# Nanobody variants against a DUF1330 domain-containing protein

The site on this DUF1330 domain-containing protein is a mostly helical surface where charged and polar side chains lie among nonpolar ones. A binder has to cover the nonpolar parts while compensating any polar group that it shields from water. Here the binder is a nanobody (VHH), and each round mutates the best design so far, called the template. All structures and all shifts in binding are computed predictions, with no measurement behind them.

Target sequence: MCYNSEQCSSPSADQFPGKEETDMSAYLITDVEITDESLYAQFREQVTPVIESHGGRFVARGGEIEVNEGAWAPKRIAIMEFDSMERIRSFLASPEFKALNDIRTRSSNINIVLVDGV

Starting nanobody: EVQLVESGGGLVQPGRSLTLSCAASGFTVRSYFMGWYRQAPGKQRELVAAIIRYGTYYADSVKGRFTISRDNAKNSIYLQMNSLRPEDTALYYCALKDGRGYDYDPNEADYWGQGTQVTVSS

Modelled complex:
Amino acid sequence: MCYNSEQCSSPSADQFPGKEETDMSAYLITDVEITDESLYAQFREQVTPVIESHGGRFVARGGEIEVNEGAWAPKRIAIMEFDSMERIRSFLASPEFKALNDIRTRSSNINIVLVDGV
Amino acid sequence: EVQLVESGGGLVQPGRSLTLSCAASGFTVRSYFMGWYRQAPGKQRELVAAIIRYGTYYADSVKGRFTISRDNAKNSIYLQMNSLRPEDTALYYCALKDGRGYDYDPNEADYWGQGTQVTVSS
């Protein structure tokens, strides 16, 4: 196969970087009031792999909250990073996530926001 | 090797009921989402109902009329279809998702049955 055209392409093995130079992430942020601990645990167990299968990565998940200022009194915050807003929308619209809507709403009151990152 | 075999389709009059069955074999341990899809002639295939360990999903067009259920011991799922309408006429497929994907499509699945025909006509 070696002809003068062997120099036609030279994919670098170093094209698999461990980190992107430009951050195009988006964030799914939730504030959850758990109203049924046992039922919420079942929801959490099931939704975790669905989040991960859509490329979601937890940045924070139910850690200790310190309210520094303002009237907002969050109960339980989760922050999930995705590669784009479109990936978050795909996750939220998925039948897998929608299949969990009943157990989610029976076990918690949740506020959900999506925000573009830098 | 996963195989999915649907049964229970047929010709029925509007307002009647049918129960579809899907027996799965060769099932992998990673499966957690099973569903019924349908495709009418000239239409795109659409997800009708799905079941996972702790929940179910229904398309808006069938909510309140269709019920999905699962028998884990028989590795089977069922679709109870009540109050059938001519618009429910389609080839119904049992399907299984076992994987992950960045290019998610709610109307795609990893394993499909051959389909069972449901025809609702006077």

Numbering is sequential along each chain and follows no antibody scheme.

## The binding loops across the helical face

Round 1 applies p.Ser31Asn/p.Gly99Leu, in CDR1 and CDR3. The starting nanobody cannot be placed reliably on the target, so neither old residue has contacts to describe. The variant ranks far higher and becomes the template. Leu99 rests against target Pro49, Ser53 and Glu96, while Asn31 finds no lasting partner. Leucine plausibly supplies nonpolar surface and restrains a loop that glycine leaves flexible, though the mutations are not tested separately.

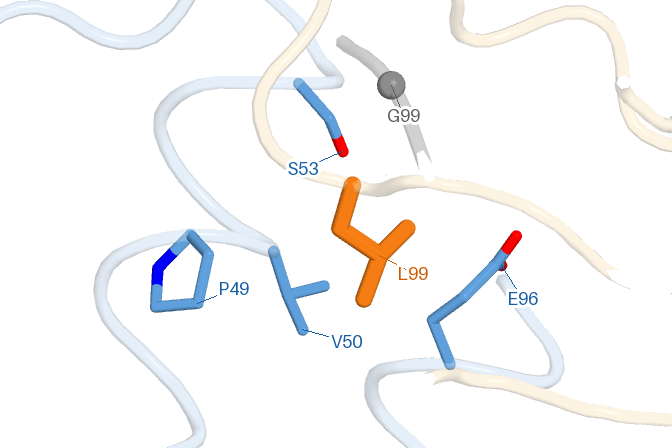
The p.Gly99Leu site, with the old binder laid onto the new pose, the old residue in gray, the new in orange, and target Pro49, Val50, Ser53 and Glu96 in blue. Dashes in these pictures mark polar contacts in a single prediction; a bond that most other predictions lack is treated as absent in the text.

Round 2 tests p.Arg53Gly/p.Tyr102Ala. In CDR2, Arg53 forms a salt bridge with target Glu45 and meets Gln46 through packing and a backbone hydrogen bond. In CDR3, Tyr102 lies against target Ser53 and Gly55 and hydrogen-bonds to Arg87. Predicted binding is reduced, and the template stands. The new glycine only grazes target Gln46, and the alanine only grazes Ser53. Binder Ile52 and Tyr54 also lose packing, although Tyr104 gains some against target Ser53. Either truncation could explain the decline.

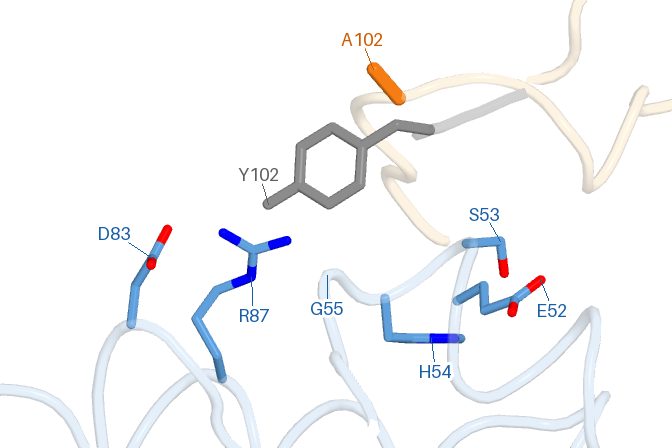
The p.Tyr102Ala site beside target Ser53, Gly55 and Arg87.

Round 3 introduces p.Asp103Thr in CDR3, where the aspartate just brushes target Ser53. The calculation favors the mutation, and it joins the template. Threonine touches Ser53 just as lightly, while binder Arg53 loses its backbone hydrogen bond to target Gln46 and Leu99 loosens from target Pro49. These contacts do not explain the gain. Removing a negative charge near a site rich in acidic residues may help.

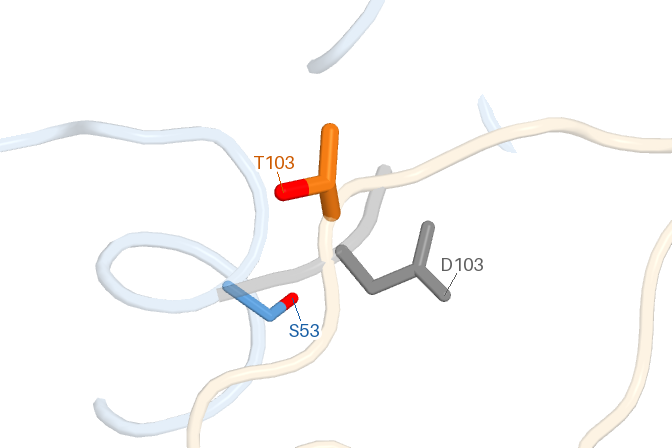
The p.Asp103Thr site with target Ser53.

Round 4 makes p.Lys97His/p.Thr103Ser in CDR3. Lys97 lies against target Glu96 and forms a salt bridge with it, and Thr103 skims target Ser53. The variant ranks far lower and is set aside. His97 hydrogen-bonds to Glu96, Ser103 bonds backbone to backbone with Ser53, and binder Arg53 regains its bond to target Gln46. The added hydrogen bonds probably cannot replace the charge pair, since histidine is shorter than lysine and mostly neutral.

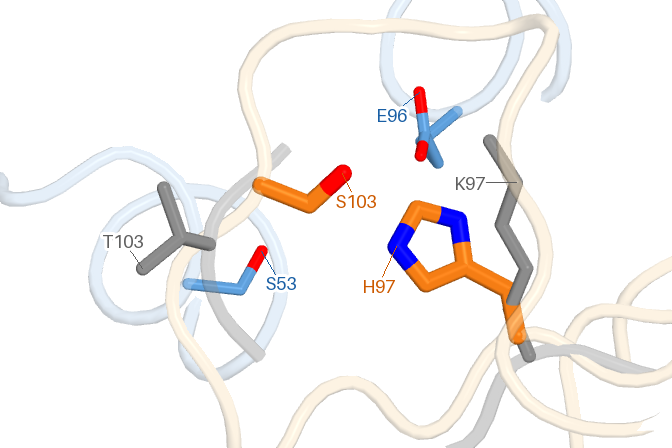
The p.Lys97His/p.Thr103Ser sites with target Glu96 and Ser53.

## Around the target helix that carries Pro95 and Ala99

Round 5 combines p.Tyr57Ala/p.Leu99Gly. Tyr57 of CDR2 covers target Pro95, Lys98 and Ala99, while Leu99 now sits lightly by target Pro49, Val50, Ser53 and Glu96. By the model, this variant is far less likely to bind, so the template stays. No dependable pose emerges. Losing the aromatic ring, returning position 99 to glycine, or both may leave too little surface to seat the binder.

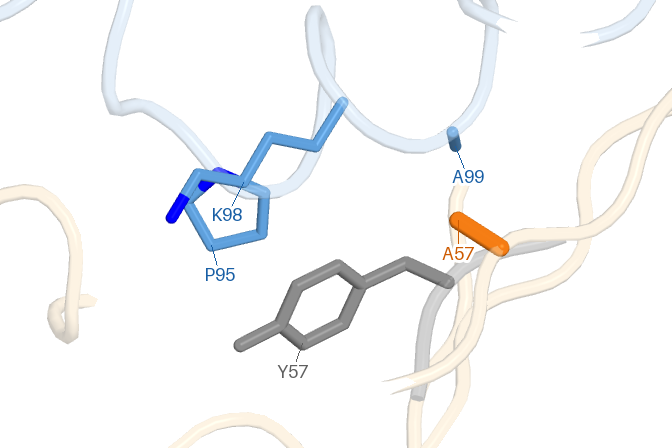
The p.Tyr57Ala site facing target Pro95, Lys98 and Ala99.

Round 6 brings p.Phe33Gly/p.Arg53Lys. Phe33 of CDR1 presses against target Pro95 and Glu96, and binder Arg53 pairs with target Glu45 while lying along Gln46. The calculation strongly disfavors the pair, which is dropped. The binder again has no reliable placement. Lysine preserves the positive charge, making the missing ring the likelier cause, but the effects are not separated.

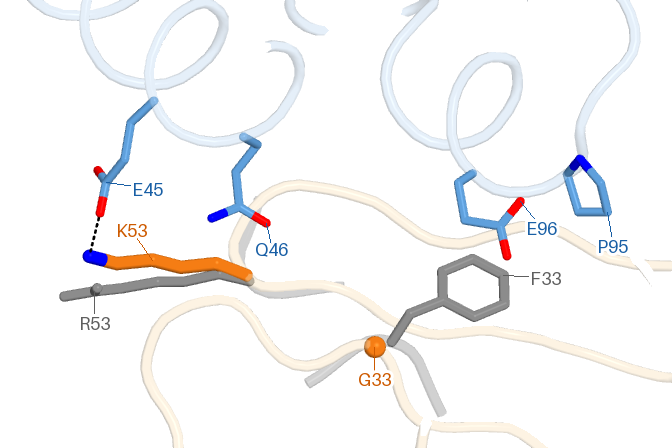
The p.Phe33Gly/p.Arg53Lys sites with target Glu45, Gln46, Pro95 and Glu96.

Round 7 tries p.Gly55Asp/p.Tyr102Trp. In this template, binder Gly55 in CDR2 makes only glancing contact with target Ala99, as Tyr102 does with target Ser53. Predicted binding is sharply reduced, and neither mutation is kept. The model offers no trustworthy complex. Aspartate may crowd the target helix or strain CDR2, and the bulky tryptophan may also fit poorly.

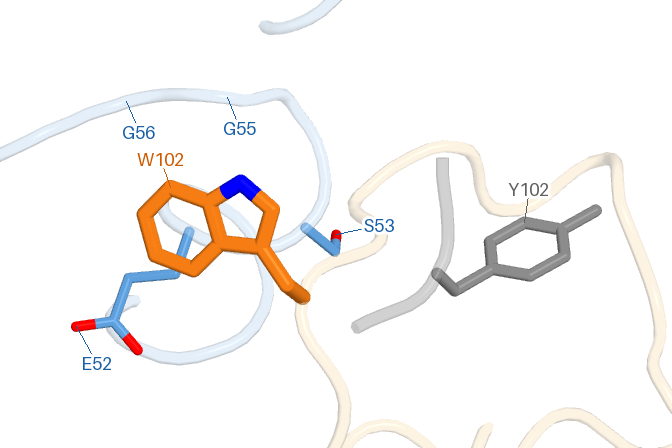
The p.Tyr102Trp site, with the variant laid onto the template's pose near target Glu52, Ser53, Gly55 and Gly56.

Round 8 makes p.Gly55Met alone, replacing the binder glycine that grazes target Ala99. It ranks far below the template and is discarded. This single mutation is enough to leave the pose uncertain. Since both the aspartate and methionine variants fare badly, the position may lack room for a side chain or need a backbone shape that glycine adopts most easily.

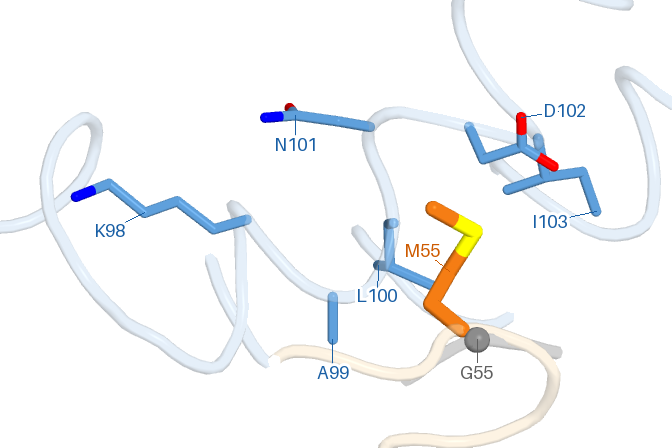
The p.Gly55Met site, with the variant laid onto the template's pose beside target Lys98 through Ile103.

Round 9 applies p.Phe33Asn to the binder ring that covers target Pro95 and Glu96. The model rates binding as much less likely, and the template is retained. No clear binding mode remains. A small polar amide presumably cannot replace the broad aromatic face that phenylalanine offers to proline and to the aliphatic part of glutamate.

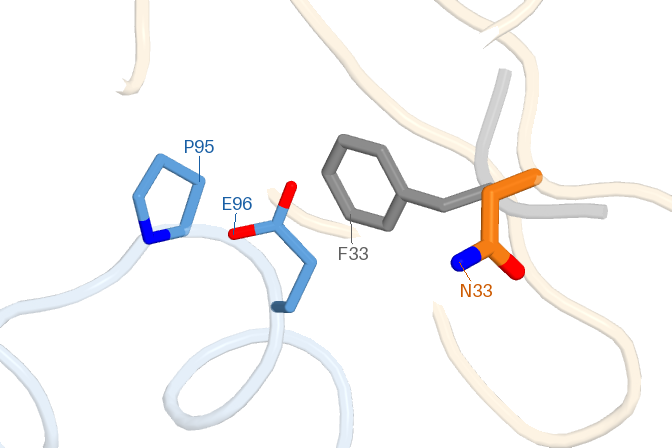
The p.Phe33Asn site with target Pro95 and Glu96.

Round 10 tests p.Ile52Ala in CDR2, where isoleucine sits against target Leu100. The mutation is heavily disfavored by the calculation and is left out. Ala52 holds no steady contact. The salt bridge from binder Arg53 to target Glu45 also disappears, along with the backbone hydrogen bond from binder Thr56 to target Ala99. Isoleucine therefore seems both to cover a nonpolar spot and to position the rest of its loop.

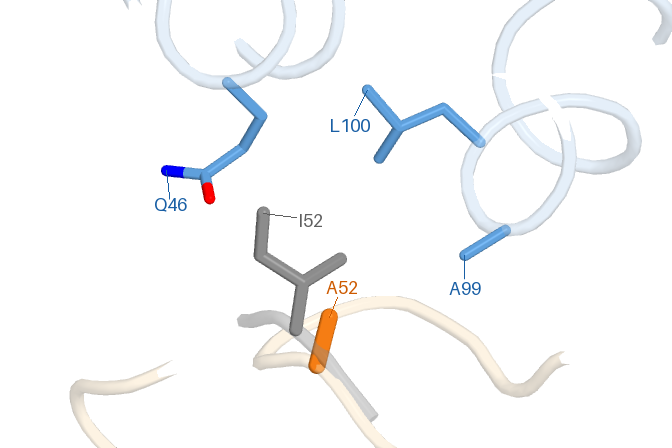
The p.Ile52Ala site among target Gln46, Ala99 and Leu100.

## CDR3 and its neighbors, from target Ser53 to Glu96

Round 11 introduces p.Gly101Gln/p.Tyr102Ile in CDR3. Gly101 has no regular partner, and Tyr102 only brushes target Ser53. Predicted binding is improved, and both mutations enter the template. Ile102 settles against target Ser53 and Gly55, Gln101 grazes Ser53, and binder Leu99 recovers its packing against target Pro49. A compact, branched side chain may fit this helix end better than tyrosine, although glutamine could contribute by restraining the loop.

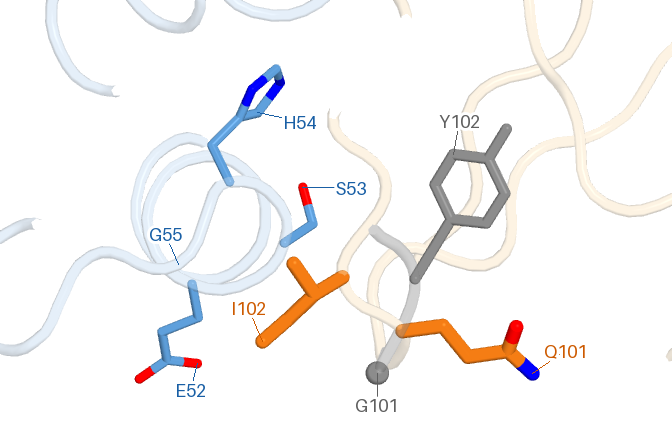
The p.Gly101Gln/p.Tyr102Ile sites along target Glu52, Ser53, His54 and Gly55.

Round 12 makes p.Lys97Val, at the binder lysine that forms a salt bridge with target Glu96. The variant falls far down the ranking, so lysine stays. Val97 has no persistent contact. Binder Ile52 and Leu99 lose packing against target Leu100 and Ser53, respectively, and Tyr54 loses a hydrogen bond to target Glu45, while binder Arg53 and Tyr54 gain contact with target Gln46. Together with the histidine variant, this suggests that a long, positive side chain here anchors the wider interface.

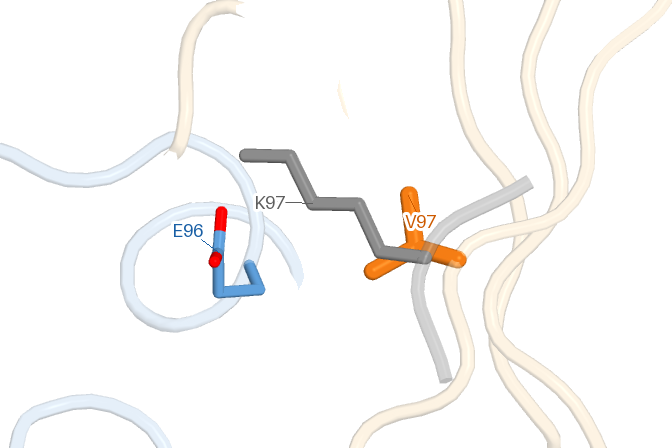
The p.Lys97Val site opposite target Glu96.

Round 13 pairs p.Phe33Tyr/p.Lys97Ser. Both old binder residues meet target Glu96, the lysine through its charge and the phenylalanine through packing that extends to Pro95. The calculation disfavors this variant by a wide margin, and it is not carried forward. Its pose is unresolved. Loss of the salt bridge could suffice as an explanation, so whether position 33 tolerates an added hydroxyl remains open.

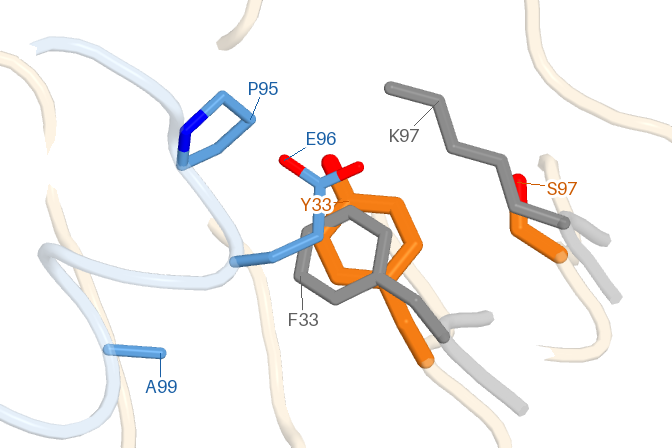
The p.Phe33Tyr/p.Lys97Ser sites with target Pro95, Glu96 and Ala99.

Round 14 applies p.Tyr57Phe/p.Tyr104Ala. Binder Tyr57 lies over target Pro95, Lys98 and Ala99, and Tyr104 of CDR3 leans on target His54 and Arg87. The pair ranks lower, leaving the template as it is. Phe57 keeps the same partners, whereas Ala104 loses touch with the target, and binder Tyr54 adds packing against target Gln46. The contacts point to the missing ring at 104, though a role for the Tyr57 hydroxyl is not excluded.

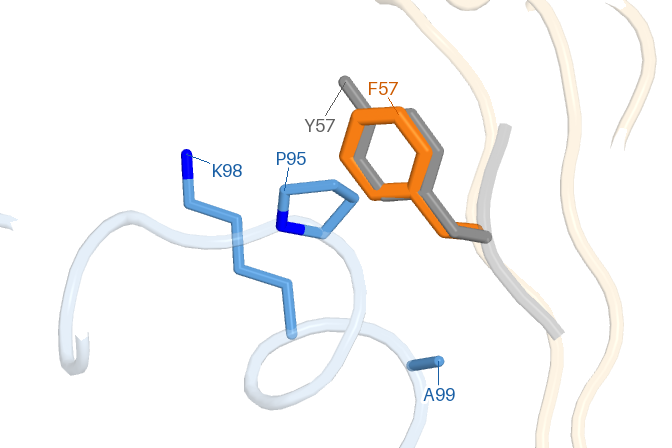
The p.Tyr57Phe site over target Pro95, Lys98 and Ala99.

Round 15 tests p.Ile102Asn, where the binder isoleucine rests against target Ser53 and Gly55. By the model, the variant is less likely to bind, and isoleucine is kept. Asn102 hydrogen-bonds to target Arg87 and to the backbone of target Gly55. Such bonds must compete with water, so they probably repay less than the nonpolar packing they replace.

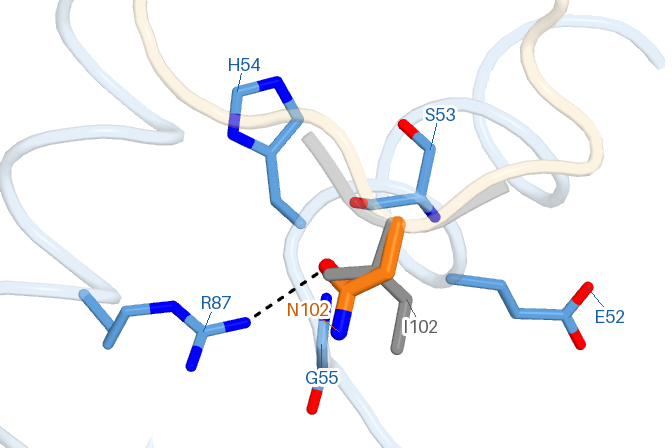
The p.Ile102Asn site near target Ser53, Gly55 and Arg87.

## The surface around target Pro49 and Leu100

Round 16 makes p.Ile52Gly/p.Ile102Gly. Binder Ile52 now contacts target Gln46 and Leu100, and Ile102 covers target Ser53 and Gly55. Predicted binding is greatly reduced, and the template holds. Neither glycine keeps a stable contact. In CDR2, Tyr54 loses its hydrogen bond to target Glu45, and Thr56 and Tyr57 lose their hold on target Ala99. New packing of Tyr54 against target Gln46, and of Lys97 and Leu99 against target Glu96, does not compensate. The disturbance resembles that of p.Ile52Ala, consistent with Ile52 supporting its loop, though position 102 may add to the loss.

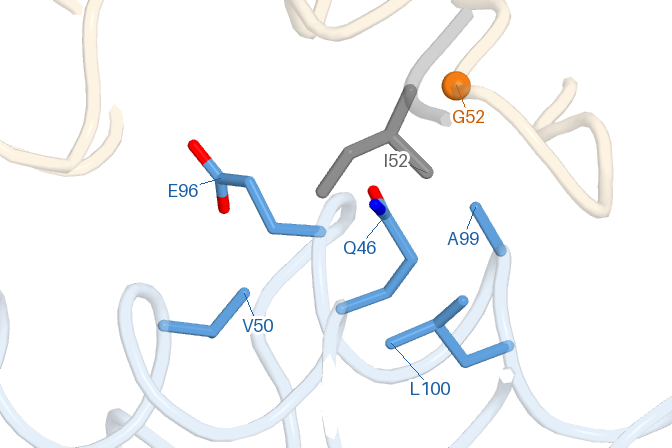
The p.Ile52Gly site with target Gln46, Val50, Ala99 and Leu100.

Round 17 combines p.Phe33Asp/p.Leu99His. Binder Phe33 sits on target Pro95 and Glu96, and Leu99 on target Pro49 and Ser53. The variant ranks far lower and is not adopted. It cannot be positioned with any confidence. Aspartate would put a negative charge beside Glu96 while removing the ring, and histidine would make a nonpolar contact more polar, so either could be responsible.

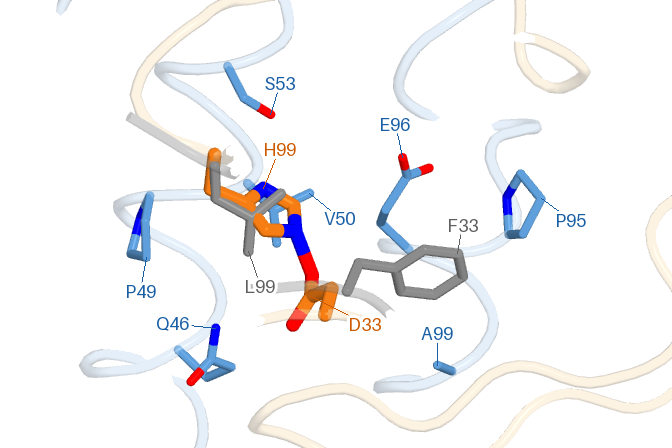
The p.Phe33Asp/p.Leu99His sites, with the variant laid onto the template's pose by target Pro49, Ser53, Pro95 and Glu96.

## The interface as a whole

The best design is the template from round 11, carrying p.Ser31Asn/p.Gly99Leu/p.Gly101Gln/p.Tyr102Ile/p.Asp103Thr. It ranks far above the start, and its interface is predicted with confidence. In this complex, binder Asn31 lies against target Pro49, and Thr103 bonds backbone to backbone with target Ser53. Leu47 of the nanobody framework also reaches target Pro95.

Final nanobody: EVQLVESGGGLVQPGRSLTLSCAASGFTVRNYFMGWYRQAPGKQRELVAAIIRYGTYYADSVKGRFTISRDNAKNSIYLQMNSLRPEDTALYYCALKDLRQITYDPNEADYWGQGTQVTVSS

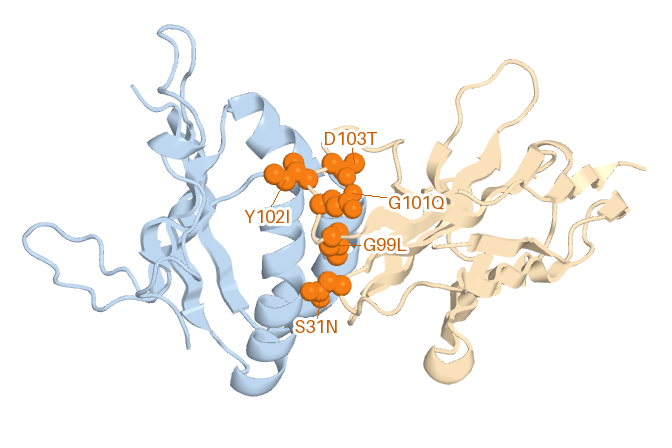
The whole final complex, with the target in pale blue, the binder in pale orange and side chains that differ from the start as orange spheres.

The predictions favor a binder that combines nonpolar packing with positive charges facing the target's glutamates. Single mutations give the clearest support for an aromatic Phe33 over target Pro95, a bulky aliphatic Ile52 at target Leu100, and Lys97 paired with target Glu96. They also favor glycine at binder position 55, isoleucine over asparagine at 102, and threonine over aspartate at 103.

Paired mutations lend less certain support to Leu99 against target Pro49 and Ser53, Arg53 opposite target Glu45, and aromatic rings at binder positions 57 and 104. By the model, the things to avoid are shrinking the packing residues, adding a side chain at binder position 55, and trading the Lys97 salt bridge or a snug nonpolar contact for extra hydrogen bonds.